Engineer: The target is methylglutaconyl-CoA hydratase from Bacteroidota: MNDIVLFEKSNRIGKITLNRPEKRNAMSPELVSGLLEILDRVENEEDVKVVILAAAGKAFCAGADLAYIQKMQEFTPEENLEDSKRLMSLFDRIYNFPKPIIAAVQGHALAGGCGLVTVCDFAFAVPEALFGYTEVRIGFIPALVSVFLQEQIGAAKTQELLLSGDLISAQRAADLGIITESVESDHLMEKVTEFAEKLVEKNSANSMRATKLLLRNIHREERDQKLLLAAKMNAESRSHQDCKDGIAAFLNKETPNW

The starting binder is a nanobody: QLQLVESGGGLVQAGGSLRLSCTASGRVHYMGWFRQGPGKEREFVARIFWNDNSTNYADSVKGRFTISRDNAKNTLYLQMNSLKSEDTAVYYCAAVGADLFQLFPEDESWGKGTRVTVSS

Predicted starting complex, target first:
């Protein structure tokens, strides 16, 4: 029995690893809960100053568990809202986490999986990784991530990515400011670790925490309101026939017909 | 399924040049070349992304090989210059298709390969 989220620490660096590789690290309720539990533990680890978020297998994270979402389409609107708020809580927790979080992106980060990268403080990716907020291509909407992404890269580029559902290369993601740097595959973890070690060595833990808190509070009230709106829109979108059709097509390995 | 057809392999003297082609039957996110030499495991050679033309190269071929594409013909090219005997291998074209269910490594499409032999 393998834990769905792994944690290890060394030299004041905590490494959290998404460990559902057989499902491309898709965010099931178990993965979301496990990640939230590990983050709570890591906040209280006094000898962890910087966090690395990594993933096992060939994908970083393919987004929401679409089989699970398909089942949720038969549940009540209230149950779907509660599920959507749970995902909101994860993104919000990472974004506001009181220690720096560095994503080590070894493979594709799609939809909500791209959202996990978006809410990290830094991200390094292999050149073959594809990034995108592909929800519109399956009849869904990129609701939660839109709030964070628009704040980070502005409205024009956000709408380009979210309305098209296009996938972009790691280099393009770096050019847009979505990730910090594209790094050769053989050197990804070396580069991420070196960067984390520099933060540990050169920076005050309290000052990094306080600086991140300040940044997150600049538009906090509006962001919180928009995240609640996004969670409601996410939940509502699950009942639309296009979403049912798109998810079913994906799960059957078919191209949806719009 | 996405079909890939390579061509352009052959026998060439060391120091020479060769150009490989690979035509895809449908839309792709990226295409690339891998190779497998005698008694060796398959290794990455080069990749190009269809949307922004960004490229990646293995260290062993940087400066000698150039990957490119032709959108109108949906065709990938590999220009191989300054060939060495260690470049002798079967070269495989690989691609990831445009549909979301085709993006992951287990869903990559592969050509049958084209043989390159570099004589000394």
């Amino acid at each position: 029995m393998n834990d769905i989220v792994l944690f290890e620490k060394s030299n004041r660096i905590g490494k959290i690893t998404l460990n559902r590789p057989e499902k491309r690290n898709a965010m099931s309720p178990e993965l979301v809960s496990g990640l939230l539990e590990i983050l709570d533990r890591v906040e209280n680890e006094e000898d962890v100053k910087v966090v690395i978020l990594a993933a096992a297998g060939k994908a970083f994270c393919a987004g929401a568990d679409l089989a699970y979402i398909q089942k949720m389409q038969e549940f009540t609107p209230e149950e779907n809202l509660e599920d959507s708020k749970r995902l909101m809580s994860l993104f919000d927790r990472i974004y506001n986490f009181p220690k720096p979080i560095i994503a080590a992106v070894q493979g594709h980060a799609l939809a909500g999986g791209c959202g996990l990268v978006t809410v990290c403080d830094f991200a390094f990716a292999v050149p073959e990784a594809l990034f995108g907020y592909t929800e519109v291509r399956i009849g869904f909407i990129p609701a939660l991530v839109s709030v964070f992404l628009q704040e980070q890269i502005g409205a024009a580029k956000t709408q380009e990515l979210l309305l098209s559902g296009d996938l972009i290369s790691a280099q393009r993601a770096a050019d847009l400011g979505i990730i910090t740097e594209s790094v050769e595959s053989d050197h990804l973890m070396e580069k991420v670790t070196e960067f984390a070690e520099k933060l540990v060595e050169k920076n005050s833990a309290n000052s990094m925490r306080a600086t991140k808190l300040l940044l997150r509070n600049i538009h906090r009230e509006e962001r919180d309101q928009k995240l609640l709106l996004a969670a409601k829109m996410n939940a509502e979108s699950r009942s639309h026939q296009d979403c049912k059709d798109g998810i079913a097509a994906f799960l059957n390995k078919e191209t949806p017909n719009w | 399924q996405l079909q890939l057809v390579e061509s352009g392999g052959g026998l060439v003297q060391a120091g020479g040049s060769l150009r490989l082609s690979c035509t895809a039957s449908g839309r792709v996110h990226y295409m690339g070349w891998f190779r497998q030499g005698p008694g060796k495991e398959r290794e990455f050679v080069a990749r190009i992304f269809w949307n922004d033309n960004s490229t990646n190269y293995a260290d062993s071929v940087k400066g000698r090989f150039t990957i490119s594409r032709d959108n109108a013909k949906n065709t990938l090219y590999l220009q191989m210059n300054s060939l060495k005997s260690e470049d002798t291998a079967v070269y495989y074209c690989a691609a990831v298709g445009a549909d979301l269910f085709q993006l992951f490594p287990e869903d990559e499409s592969w050509g049958k390969g084209t043989r390159v032999t570099v004589s000394s």

Where does it sit?

Analyst: Across loops and helices that include the target's Pro127, Glu128, Leu130 and Ser169, with further contacts at its Arg24, Arg137 and Phe250. Numbering is sequential along each chain and follows no antibody scheme. All structures and outcomes here are computed predictions about the interface, not measurements.

Engineer: The binder's Asp52 hydrogen-bonds to target Ser169. Is p.Asp52Asn deleterious to binding?

Analyst: No, it is predicted to be neutral, so the starting design remains the current lead. Asn52 has no lasting contact and the binder shifts. Its Phe44 reaches target Pro127 and Glu128, while its Arg47 trades a salt bridge with Glu128 for a hydrogen bond to that residue's backbone. Gains may offset losses.

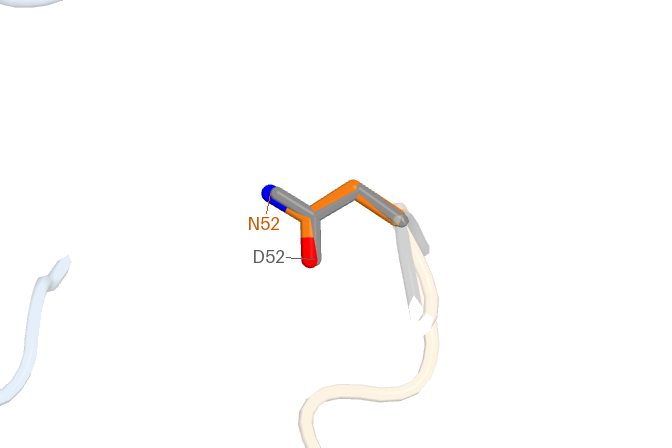
The p.Asp52Asn site, with the old binder laid onto the new pose, the old side chain gray and the new orange; target residues, otherwise blue, are too distant to draw. Here and below, any dashes link polar atoms that lie close in one sampled model; a bond that most other predictions lack is treated as absent in the text.

Engineer: Another mutant pairs p.Asp52Gln, at that same position, with p.Phe101Lys, replacing a ring that rests against target Phe250, Lys253 and Glu254. Is binding tightened or loosened?

Analyst: Loosened, by the look of the prediction, and no reliable pose emerges. Lysine would sacrifice aromatic packing and bring positive charge near target Lys253, but either edit could be responsible.

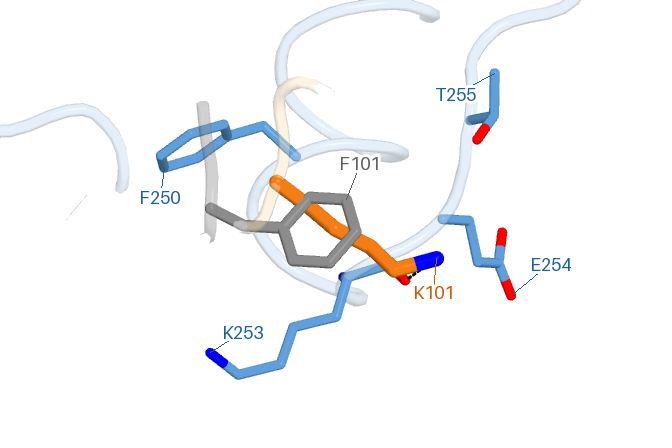
The p.Phe101Lys edit beside target Phe250, Lys253, Glu254 and Thr255.

Engineer: Binder Ser54 also hydrogen-bonds to target Ser169. Would you expect p.Ser54Thr to help the binder engage?

Analyst: Yes, it should help, and this mutant becomes the current lead. Thr54 keeps the hydrogen bond and also nestles against target Ser169 and Gln171. Its extra methyl group probably adds packing while the hydroxyl keeps its role.

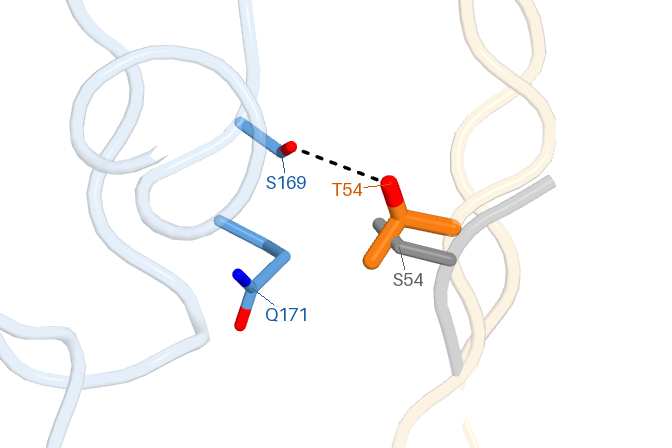
The p.Ser54Thr edit beside target Ser169 and Gln171.

Engineer: Binder Asp99 hydrogen-bonds to target Thr255. Is the interaction likely to be reinforced by p.Asp99Tyr?

Analyst: No, it is predicted to be undermined, so Asp99 stays. Tyrosine lies against Thr255 without the hydrogen bond, and binder Asp52 and Thr54 each lose some contact with target Ser169. Bulk seems a poor substitute for the small polar group.

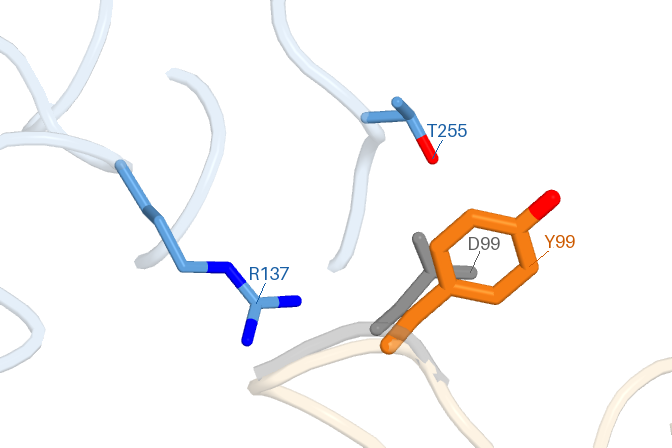
The p.Asp99Tyr edit beside target Arg137 and Thr255.

Engineer: Binder Asn56 sits against target Pro127. Is p.Asn56Tyr deleterious to binding?

Analyst: Yes, it is predicted to be severely deleterious. The mutant cannot be placed with confidence, so there are no contacts to explain it. The ring may simply be too large for the space beside that proline.

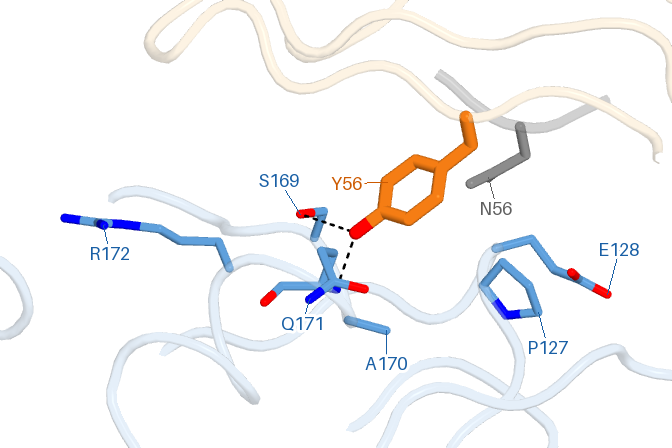
The p.Asn56Tyr edit near target Pro127, Glu128 and Ser169 through Arg172.

Engineer: Binder Arg47 lies along target Glu128 and forms a salt bridge with it. With p.Arg47Lys, is binding tightened or loosened?

Analyst: Greatly loosened in the prediction, with no dependable pose. Lysine keeps the charge, so arginine's longer reach and flat, hydrogen-bonding guanidinium group probably matter.

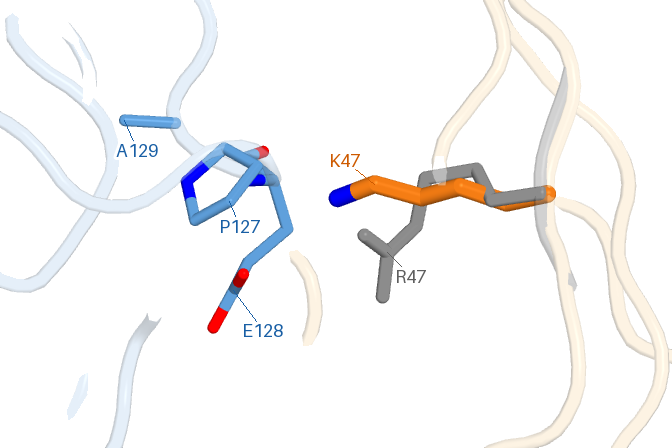
The p.Arg47Lys mutant laid onto the earlier pose, beside target Pro127, Glu128 and Ala129.

Engineer: Take p.Arg47Thr with p.Asn56Tyr, replacing those partners of target Glu128 and Pro127 together. Would you expect that to help engagement?

Analyst: No, I would expect it to hinder engagement badly, and the current lead stands. The placement is again uncertain. Threonine cannot form the salt bridge, and shortening that side chain does not appear to rescue the tyrosine.

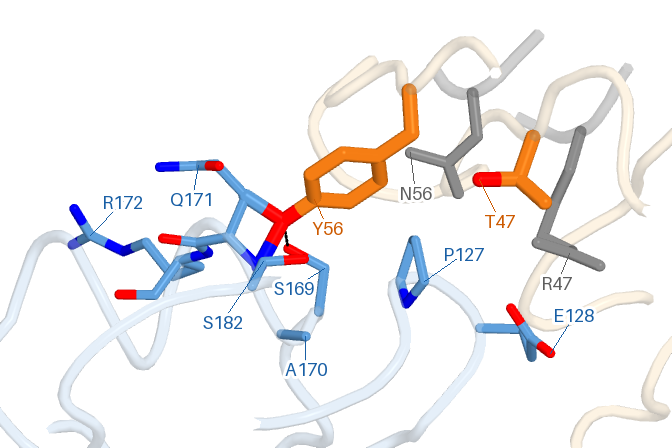
The p.Asn56Tyr and p.Arg47Thr edits near target Pro127, Glu128, Ser169 through Arg172, and Ser182.

Engineer: Binder Phe104 touches target Arg24, Ala59, Ala62, His108 and Leu110. Is the interaction likely to be reinforced by p.Phe104Asp?

Analyst: Yes, reinforced, as modelled, so Asp104 joins Thr54 in the current lead. It gives up most of that packing but forms a salt bridge with target Arg24, while binder Glu106 loses its own. Elsewhere, binder Tyr30 gains a hydrogen bond to the backbone of target Glu128, and binder Leu103 loses one to target His108. Charge pairing and the accompanying adjustments apparently outweigh the ring's broad contact.

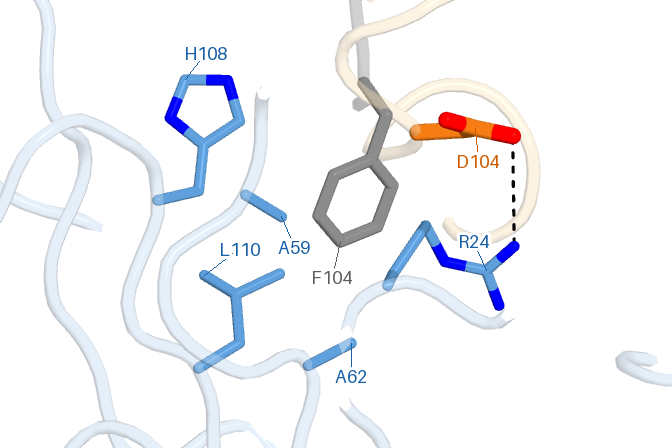
The p.Phe104Asp edit beside target Arg24, Ala59, Ala62, His108 and Leu110.

Engineer: Binder Thr54 contacts target Ser169 and Gln171, while binder Val96 only grazes target His108 and Leu130. Is p.Thr54Ser with p.Val96Leu deleterious?

Analyst: Yes, deleterious in the prediction, so neither is kept. Leu96 now presses on target Leu130, but binder Tyr30 loses its hold there and its hydrogen bond to target Glu128. Ser54 retains only its hydrogen bond. Losing the methyl probably costs something, given the earlier comparison, and leucine may also displace Tyr30.

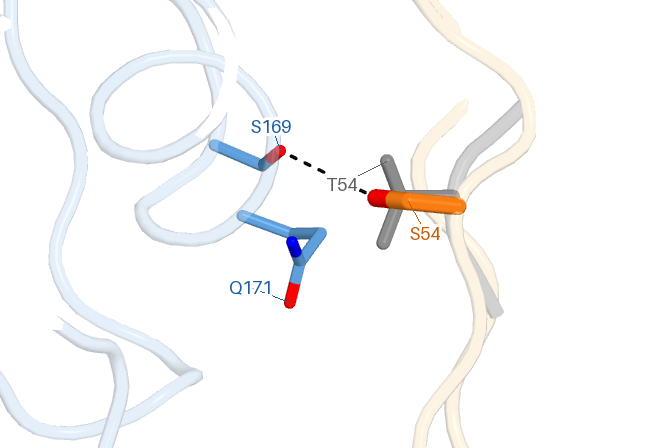
The p.Thr54Ser edit beside target Ser169 and Gln171.

Engineer: The backbone of binder Ala98 hydrogen-bonds to target Arg137, and binder Leu100 leans on target Arg137 and Phe250. With p.Ala98Phe and p.Leu100Ile, is binding tightened or loosened?

Analyst: Seemingly neither, as computed, and the current lead stays. Phe98 finds no consistent partner, while Ile100 touches target Lys253 and bonds through its backbone to target Thr255. The loop appears to compensate: the backbone of binder Gln102 takes over at Arg137, and binder Phe101 and Leu103 cover Phe250.

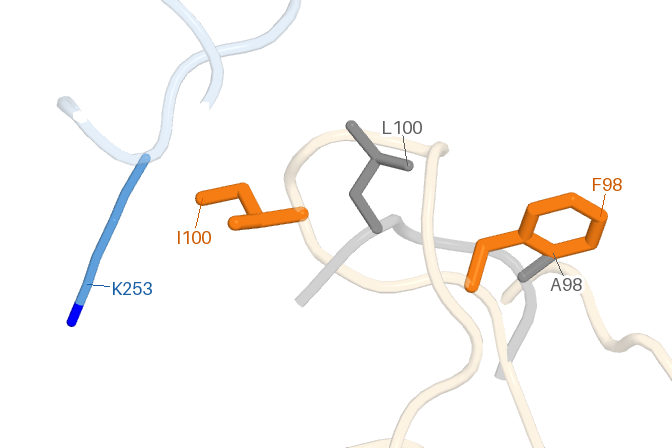
The p.Leu100Ile and p.Ala98Phe edits with target Lys253, the old binder laid onto the new pose.

Engineer: Would you expect p.Leu100Glu, replacing that same leucine against target Arg137 and Phe250, to help engagement?

Analyst: No, predicted engagement seems unaffected, so the current lead is unchanged. Glu100 only brushes target Thr255, but binder Leu103 picks up target Ile138 and Phe250, perhaps making up for the lost packing.

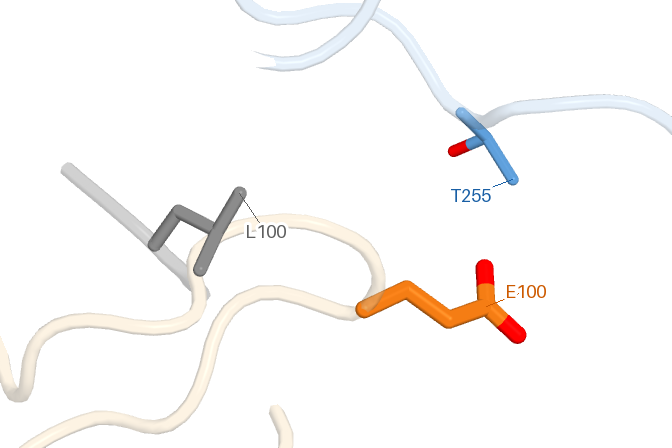
The p.Leu100Glu edit with target Thr255, the old binder laid onto the new pose.

Engineer: Binder Asp104 touches target Arg24 and pairs with its charge. Is the interaction likely to be reinforced by p.Asp104Trp?

Analyst: No, the prediction has it undermined, so Asp104 stays. Tryptophan covers the patch that phenylalanine did, and binder Glu106 regains Arg24, but target Glu128 loses its contacts with binder Tyr30 and its salt bridge with binder Arg47. Both aromatics rank below aspartate, possibly because a ring here seats the binder less well elsewhere.

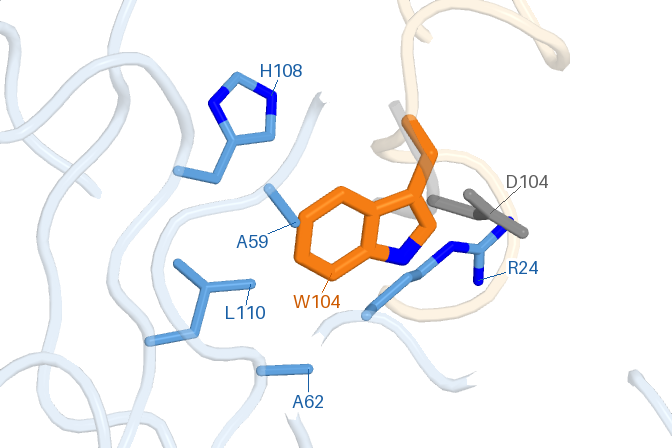
The p.Asp104Trp edit beside target Arg24, Ala59, Ala62, His108 and Leu110.

Engineer: Binder Leu100 still meets target Arg137 and Phe250, while binder Gln102 has no stable partner. Is p.Leu100Glu with p.Gln102Gly deleterious?

Analyst: No, it is predicted to be advantageous, and both enter the current lead. Glu100 rests against target Lys253, its backbone bonding to target Thr255. The Gly102 backbone hydrogen-bonds to target Arg137, and binder Phe101 gains packing against target Arg137 and Ile138. Since p.Leu100Glu alone is neutral, glycine seems to make the difference, by itself or with the glutamate. Its flexibility may let the loop settle closer.

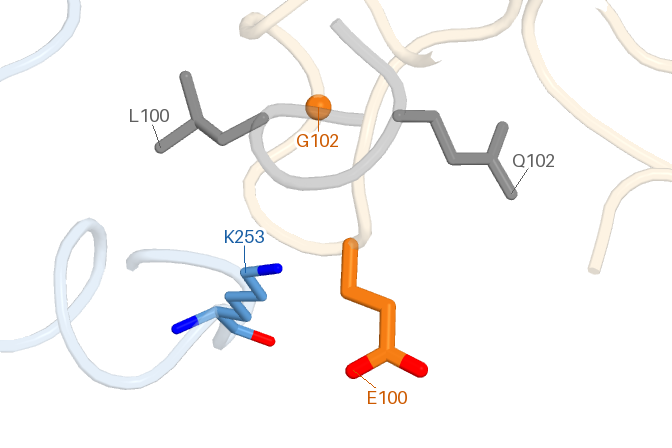
The p.Leu100Glu and p.Gln102Gly edits with target Lys253, the old binder laid onto the new pose.

Engineer: Binder Glu100 now contacts target Lys253 and Thr255, and binder Asp107 forms a salt bridge with target Lys58. With p.Glu100Arg and p.Asp107His, is binding tightened or loosened?

Analyst: Seemingly neither in the prediction, so neither edit is carried forward. Arg100 keeps the backbone bond to Thr255, while His107 scarcely reaches Lys58. Both acidic side chains may be dispensable, though opposing effects could cancel.

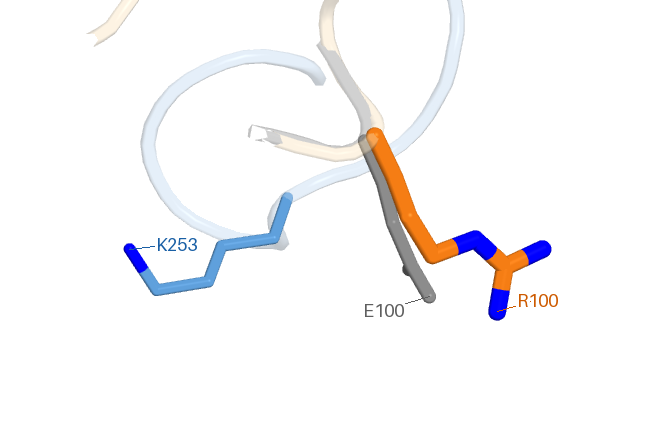
The p.Glu100Arg edit beside target Lys253.

Engineer: Which design ranks best overall?

Analyst: The one carrying p.Ser54Thr, p.Leu100Glu, p.Gln102Gly and p.Phe104Asp. It ranks far above the start, with a confidently predicted interface.

Its sequence is: QLQLVESGGGLVQAGGSLRLSCTASGRVHYMGWFRQGPGKEREFVARIFWNDNTTNYADSVKGRFTISRDNAKNTLYLQMNSLKSEDTAVYYCAAVGADEFGLDPEDESWGKGTRVTVSS

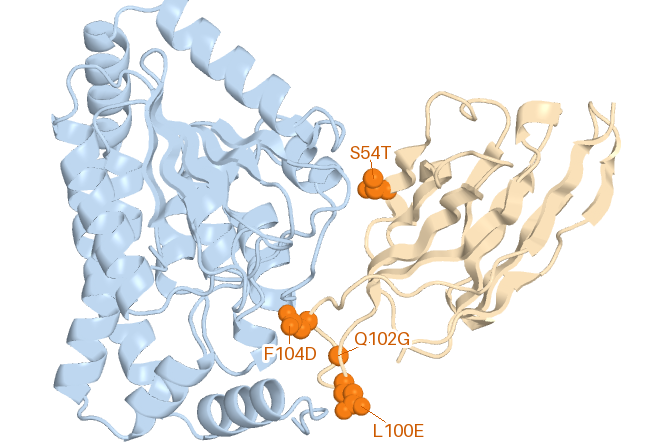
The final complex, with the target pale blue, the binder pale orange and side chains that differ from the start as orange spheres.

Engineer: What does this target want from a binder?

Analyst: The predictions favor arginine at binder position 47 against target Glu128, threonine at 54 against target Ser169 and Gln171, and aspartate at 104 opposite target Arg24. They also favor a flexible glycine at binder position 102, with its backbone meeting target Arg137. In the best model, binder Tyr30 and Phe49 cover target Leu130, and binder Phe101 lies against target Ile138 and Phe250. Binder position 100 appears tolerant of varied side chains.

On the binder, the predictions disfavor lysine at 47, tyrosine at 56 or 99, and large aromatics at 104. Lysine at 101 and leucine at 96 are suspect, though each appears only alongside another edit. Overall, they favor well-placed polar groups and modest added packing over sheer bulk.